A nanobody against beta-hydroxyacyl-ACP dehydratase

A phenylalanine on a helix marks this site on beta-hydroxyacyl-ACP dehydratase from unclassified Elusimicrobiota, and nearby strands and loops complete the surface. The structures and binding effects described here are all computed rather than measured.

Target sequence: MNTLKHDAAAGLKDFASPRKGEIEAVFLFPSELAVFSGHFPGRPIVPGILELEMVRAVMERFTGAALRLVSVEKAKFLREVKPGDRILLSLSFTSSGGRFSVKGKSSVGEEKAAQIELTLESEKVNIP

Starting nanobody (VHH): QVQLVESGGGLVQAGGSLRLSCAASGSTSSPPVMGWYRQAPGKQRELVAAINGVGEITYADSVKGRFTLSRDNAKNTVYLQMNSLKPEDTAVYYCNVRGLGSYWGQGTQVTVSS

Folding the sequences together gives this model.
Amino acid sequence: MNTLKHDAAAGLKDFASPRKGEIEAVFLFPSELAVFSGHFPGRPIVPGILELEMVRAVMERFTGAALRLVSVEKAKFLREVKPGDRILLSLSFTSSGGRFSVKGKSSVGEEKAAQIELTLESEKVNIP
Amino acid sequence: QVQLVESGGGLVQAGGSLRLSCAASGSTSSPPVMGWYRQAPGKQRELVAAINGVGEITYADSVKGRFTLSRDNAKNTVYLQMNSLKPEDTAVYYCNVRGLGSYWGQGTQVTVSS
């Protein structure tokens, strides 16, 4: 069981696709999540790996498929993100043959927080 | 909380047609994954057809070419056009929608007589 995968899914509060190939999502992580006791005591910060899992969580919900991480082409973290921050995640993607090339940008308020580019691949077609 | 309203089931002779509809309400963003499953007596529930957020549609092999899934995003409604129905299509058909959560309809009976 992957605790970060569960935490990312639990933090997802809403998402929608305003245009083909684009998704906007809102995340909010409560301070009680176990990841914050280890990262870091007295100074809880959303780890970068959880921000990568946010992208996968949205894409899995949007496609209805389990997706494995094939590669990370870019992971740039521009500011710390804390529990309770309302995180806006904007995704754009292309897809071919069960493979998704995803570009993500996150922000808290007006401040850019992360730039992520990754490749995901469907492990199985549409698991109910 | 999402509510599903299913309609369109019934009794039809083999070779006939039925159209199922499933409207999702309860006002989240449009569920990106919507579709139909069916369960015949004594069998496991199986996927019939589903459409996902990228618009990809998956059909069970047993219904390809006979059933057509479509979606009206403005109404959060998915339709299943069932043509050339066979007695083997007899089952309870369940709508399923998925977004933040997964939601199931109560089911609608489709009975195909020979």

Numbering is sequential along each chain and follows no antibody scheme. In the starting model, the target's helical Phe62 meets the binder's Pro32 in CDR1 and Gly53 and Val54 in CDR2. The binder's Leu100, in CDR3, lies along target residues Leu12 to Phe15. Each design is made from, and compared with, the best so far, called the working design.

What does S102E do to a CDR3 serine that has no steady contact with the target? Predicted binding is improved, and the mutation enters the working design. Glu102 makes no lasting contact either, so the contacts do not explain the gain.

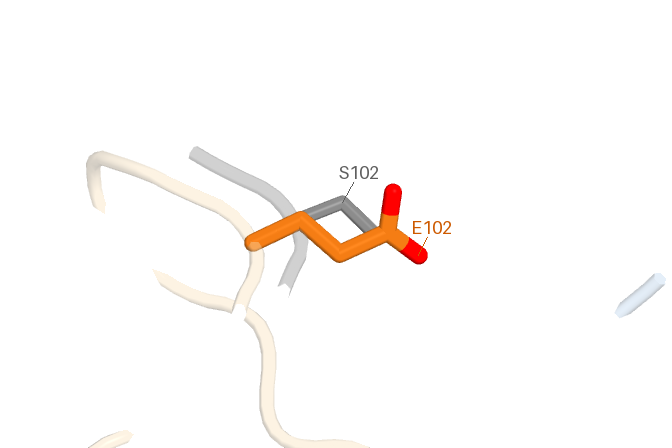
S102E has no target residue close enough to draw; close-ups show the old side chain in gray, the new one in orange and target residues in blue. These views use one predicted model apiece and draw its polar contacts as dashes; the discussion ignores those that don't recur across predictions.

Binder Leu100 rests against the target's Leu12, Lys13 and Asp14, and its backbone hydrogen-bonds to Arg61. How does L100I fare? Predicted binding is essentially unchanged, and leucine stays. Isoleucine touches target Leu12, Asp14 and Phe15 without the Arg61 bond, suggesting that a similar hydrophobic side chain can trade one set of contacts for another.

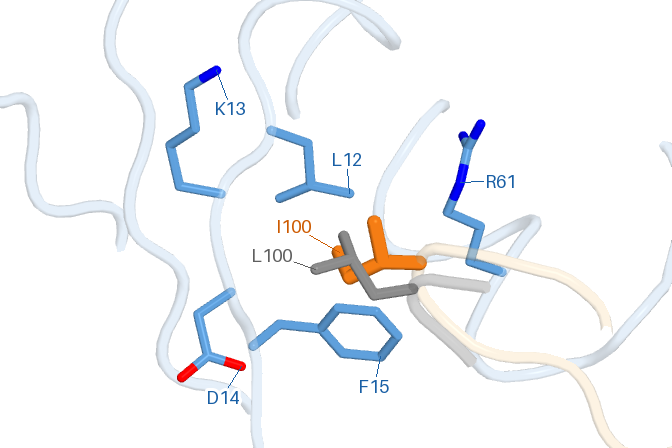
L100I is shown with target Leu12, Lys13, Asp14, Phe15 and Arg61.

In CDR1, Ser29 touches target Ala16 and hydrogen-bonds to Asp14 and the Phe15 backbone, while binder Gly53 forms a backbone-to-backbone hydrogen bond with target Phe62. What follows from S29N/G53P? Predicted binding is greatly reduced, and the nanobody cannot be placed reliably. Proline restricts the backbone and lacks an amide hydrogen, which could disrupt the Phe62 bond, but either mutation may be responsible.

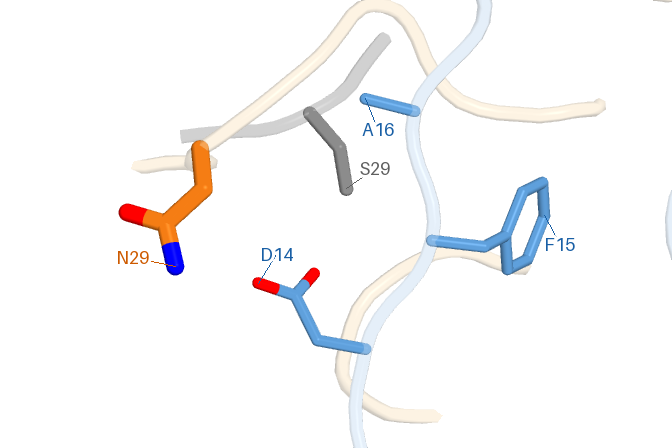
S29N is shown with target Asp14, Phe15 and Ala16.

Asn52 in CDR2 lies against target Thr63 and hydrogen-bonds to its backbone, while binder Leu100 contacts target Leu12 to Asp14 and Arg61. What is the effect of N52F/L100P? The pair sharply reduces predicted binding and leaves the complex uncertain. Phenylalanine cannot make asparagine's side-chain hydrogen bond, and proline may distort CDR3, though this design cannot separate the two effects.

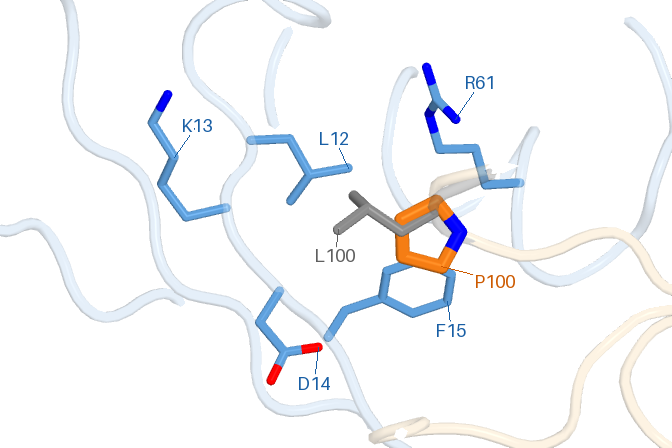
L100P is overlaid on the earlier design's pose, beside target Leu12 to Phe15 and Arg61.

How does G53M/T58L turn out, given that Gly53 bonds to the target's Phe62 backbone and Thr58, also in CDR2, only grazes target Val125? Predicted binding is much reduced, with no dependable bound arrangement. The loop may need glycine's small size or backbone freedom, although a cost from Leu58 cannot be excluded.

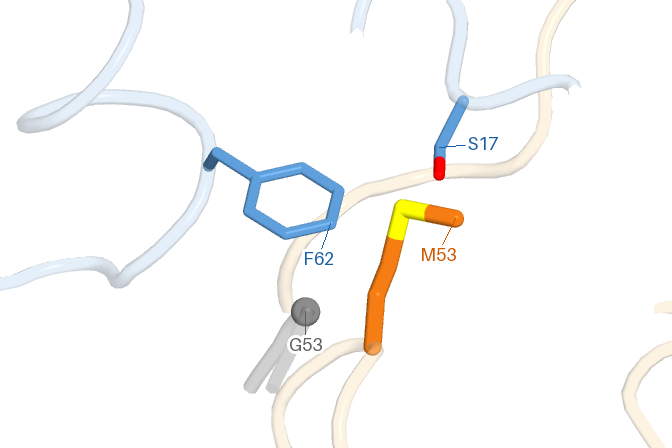
G53M is overlaid on the earlier design's pose, beside target Ser17 and Phe62.

What happens when N52T alone replaces the asparagine that bonds to target Thr63 with another polar residue? There is a large reduction in predicted binding, and the new contacts cannot be assigned. Threonine is shorter and branches close to the backbone, so it probably cannot reproduce the reach and geometry of asparagine's amide.

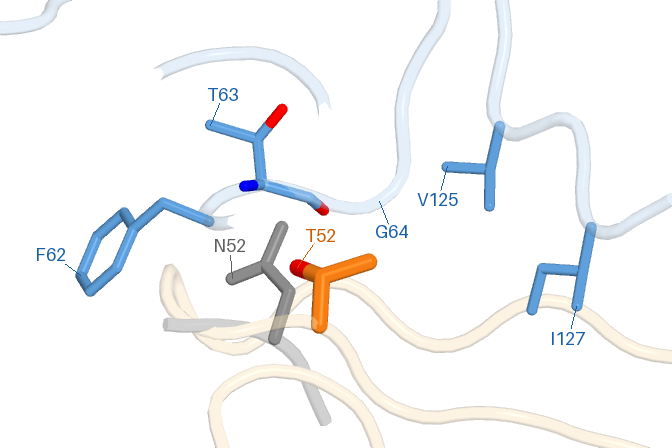
N52T is shown with target Phe62, Thr63, Gly64, Val125 and Ile127.

Arg98 in CDR3 leans on Ile127, near the target's C-terminus. What does R98M bring? Predicted binding is strongly reduced, and no clear binding mode emerges. Methionine retains a long, flexible chain, so the loss suggests that arginine's charge or hydrogen-bonding tip matters, though the Ile127 contact does not show why.

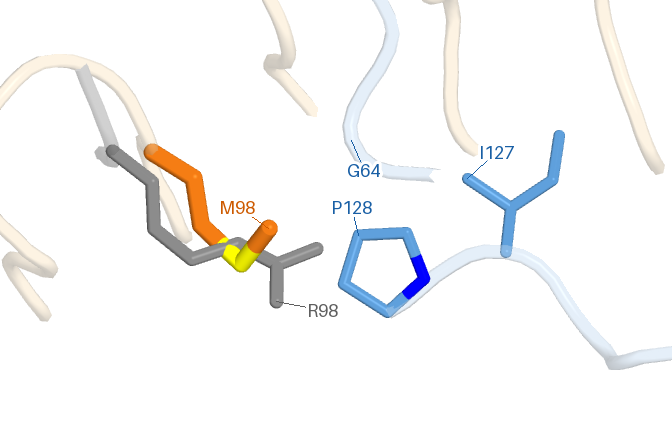
R98M is shown with target Gly64, Ile127 and Pro128.

Binder Ser29 bonds to target Asp14 and Phe15 and touches Ala16, whereas Pro31, also in CDR1, has no steady partner. How does S29K/P31I compare? It improves predicted binding, and both mutations join S102E in the working design. Lys29 keeps only the Ala16 contact and Ile31 has no steady one, but binder Ser30 now hydrogen-bonds to target Asp14 and the Phe15 backbone. The loop may settle more favorably with Ser30 in this role, although neither mutation can be credited alone.

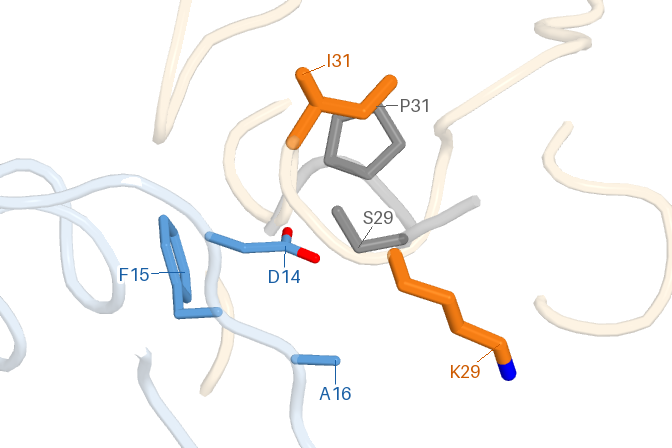
S29K/P31I is shown with target Asp14, Phe15 and Ala16.

Binder Arg98 now only brushes target Gly64 and Ile127. What comes of reversing its charge with R98E? Predicted binding is greatly reduced, and the nanobody's position becomes uncertain. Such light contacts do not explain the loss, but arginine may contribute through longer-range electrostatics or by supporting the shape of CDR3.

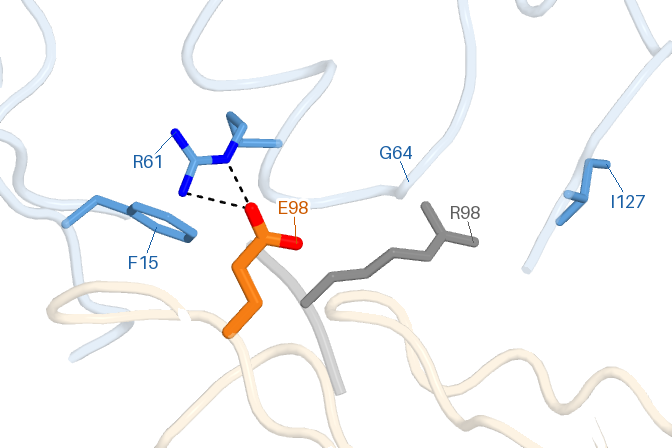
R98E is shown with target Phe15, Arg61, Gly64 and Ile127.

Binder Pro32 nestles against target Phe15 and Phe62, and binder Gly53 bonds to the Phe62 backbone. What do the aromatic rings of P32W/G53F do? They reduce predicted binding severely, leaving no trustworthy model of the complex. Crowding around Phe62 is a plausible cause, and it could come from either position.

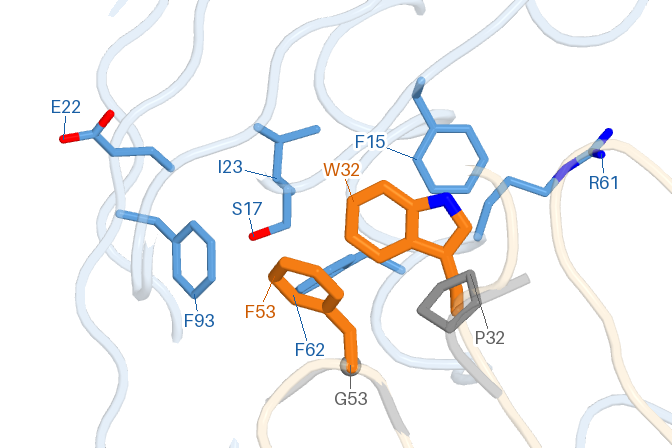
P32W/G53F is overlaid on the earlier design's pose, with target residues including Phe15, Arg61, Phe62 and Phe93.

What if P32G removes the proline ring that meets target Phe15 and Phe62? Predicted binding stays about the same, and the working design keeps proline. Gly32 only skims target Phe15, Arg61 and Phe62, while binder Ser30 gains packing against Phe15 and binder Leu100 loses it. Local readjustment seems to make up for the missing ring.

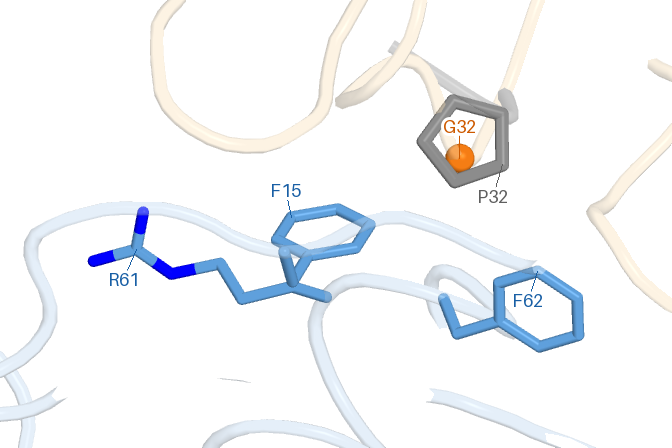
P32G is shown with target Phe15, Arg61 and Phe62.

How does P32W fare by itself, in place of the proline against those same two phenylalanines? Predicted binding is heavily reduced. Tryptophan still touches target Phe15 and Phe62 and also reaches Ala16 and Ser17, so wider contact need not mean a better fit. Its bulk probably keeps the surrounding loops from seating well.

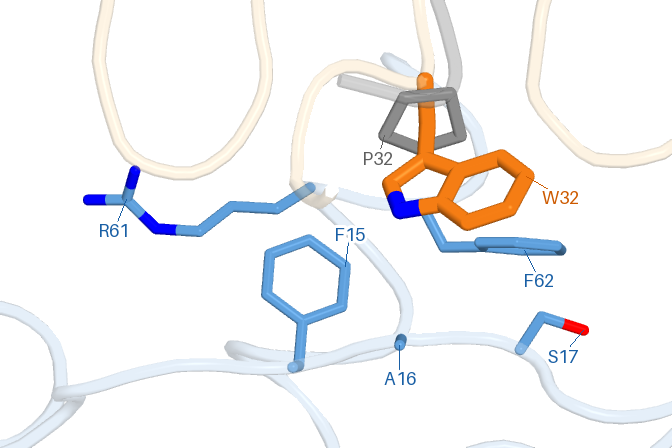
P32W is shown with target Phe15, Ala16, Ser17, Arg61 and Phe62.

Beside binder Gly53 and its backbone bond to target Phe62, binder Val54 fits against target Phe62 and Phe93. What results when G53A/V54L adds one carbon to each? The reduction in predicted binding is large, and the bound arrangement is unresolved. This CDR2 turn may have little spare room or may need a conformation that favors glycine; the paired mutations leave both readings open.

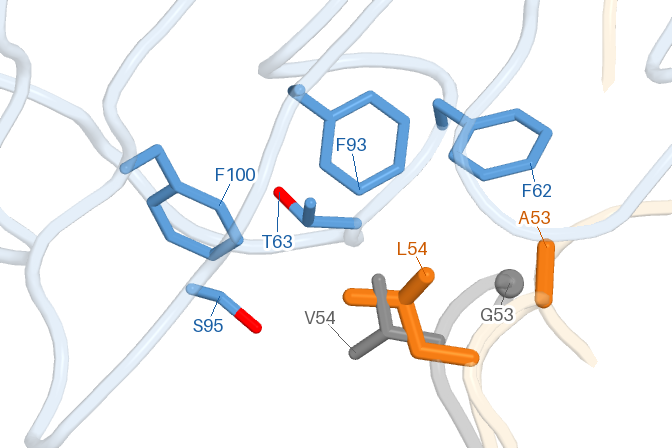
G53A/V54L is shown with target Phe62, Thr63, Phe93, Ser95 and Phe100.

Binder Lys29 touches target Ala16, and binder Pro32 sits against target Phe15 and Phe62. Where does K29L/P32I lead? It leads to much reduced predicted binding, with no reliable contacts to inspect. A branched side chain at position 32 might crowd the phenylalanines, consistent with the tryptophan and glycine results, but losing Lys29 could also contribute.

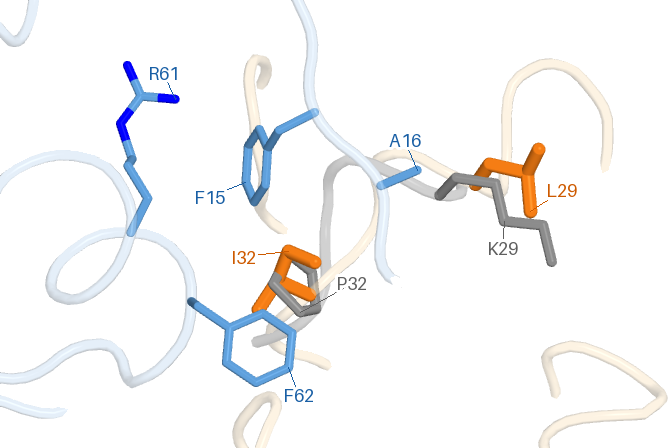
K29L/P32I is shown with target Phe15, Ala16, Arg61 and Phe62.

With binder Lys29 against target Ala16 and binder Arg98 lightly touching target Gly64 and Ile127, what does K29E/R98K do? Predicted binding is reduced. The nanobody shifts, neither new residue holds a steady contact, and binder Ser30 packs against target Phe15 but loses its hydrogen bonds to Asp14 and the Phe15 backbone. Glu29 may be repelled by target Asp14, or lysine may be an imperfect substitute for arginine.

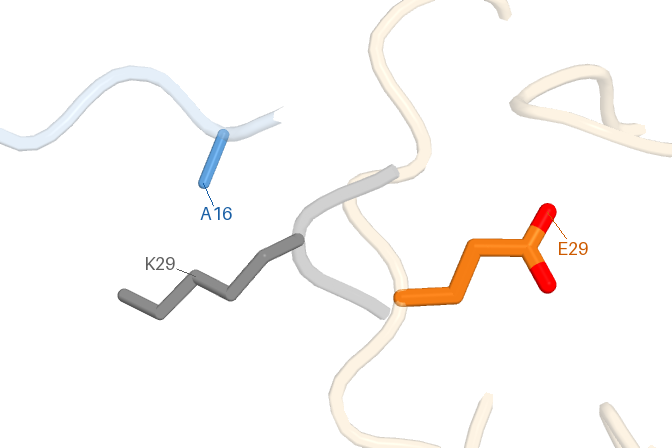
K29E is shown with target Ala16.

The best design overall carries S29K/P31I/S102E. Its predicted binding is greatly improved over the start, and its interface is modelled with confidence.

Final sequence: QVQLVESGGGLVQAGGSLRLSCAASGSTKSIPVMGWYRQAPGKQRELVAAINGVGEITYADSVKGRFTLSRDNAKNTVYLQMNSLKPEDTAVYYCNVRGLGEYWGQGTQVTVSS

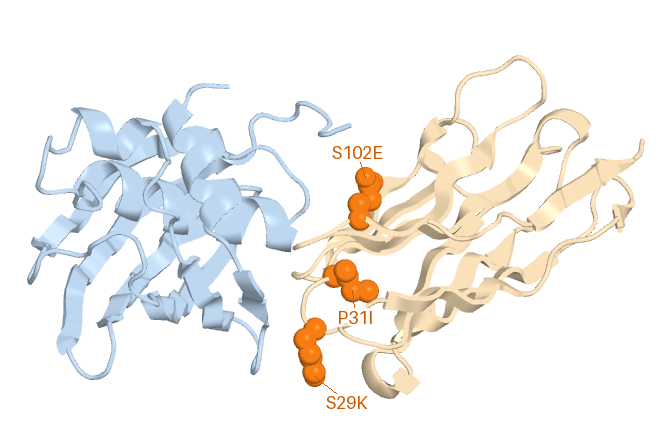
The final complex shows the target in pale blue and the binder in pale orange, with the side chains of S29K/P31I/S102E as orange spheres.

The predictions favor a binder that fits closely around target Phe62 and hydrogen-bonds to the target's backbone. In CDR2, that means asparagine at 52 for target Thr63, glycine at 53 for the Phe62 backbone and a compact hydrophobic valine at 54 for Phe62 and Phe93, although positions 53 and 54 are changed only in double mutations. In CDR1, they favor a small residue at 32, proline or glycine, and the Lys29/Ile31 pair, with Ser30 bonding to target Asp14 and Phe15.

In CDR3, they favor leucine or isoleucine at 100 along target Leu12 to Phe15, and the best model has the backbones of binder Gly99 and Leu100 bonding to target Arg61. Arginine at 98 and glutamate at 102 are preferred despite little or no direct contact. The predictions argue against bulk at 32, threonine at 52 and methionine or glutamate at 98, and, less certainly, against enlarging positions 53 and 54 or putting proline at 100.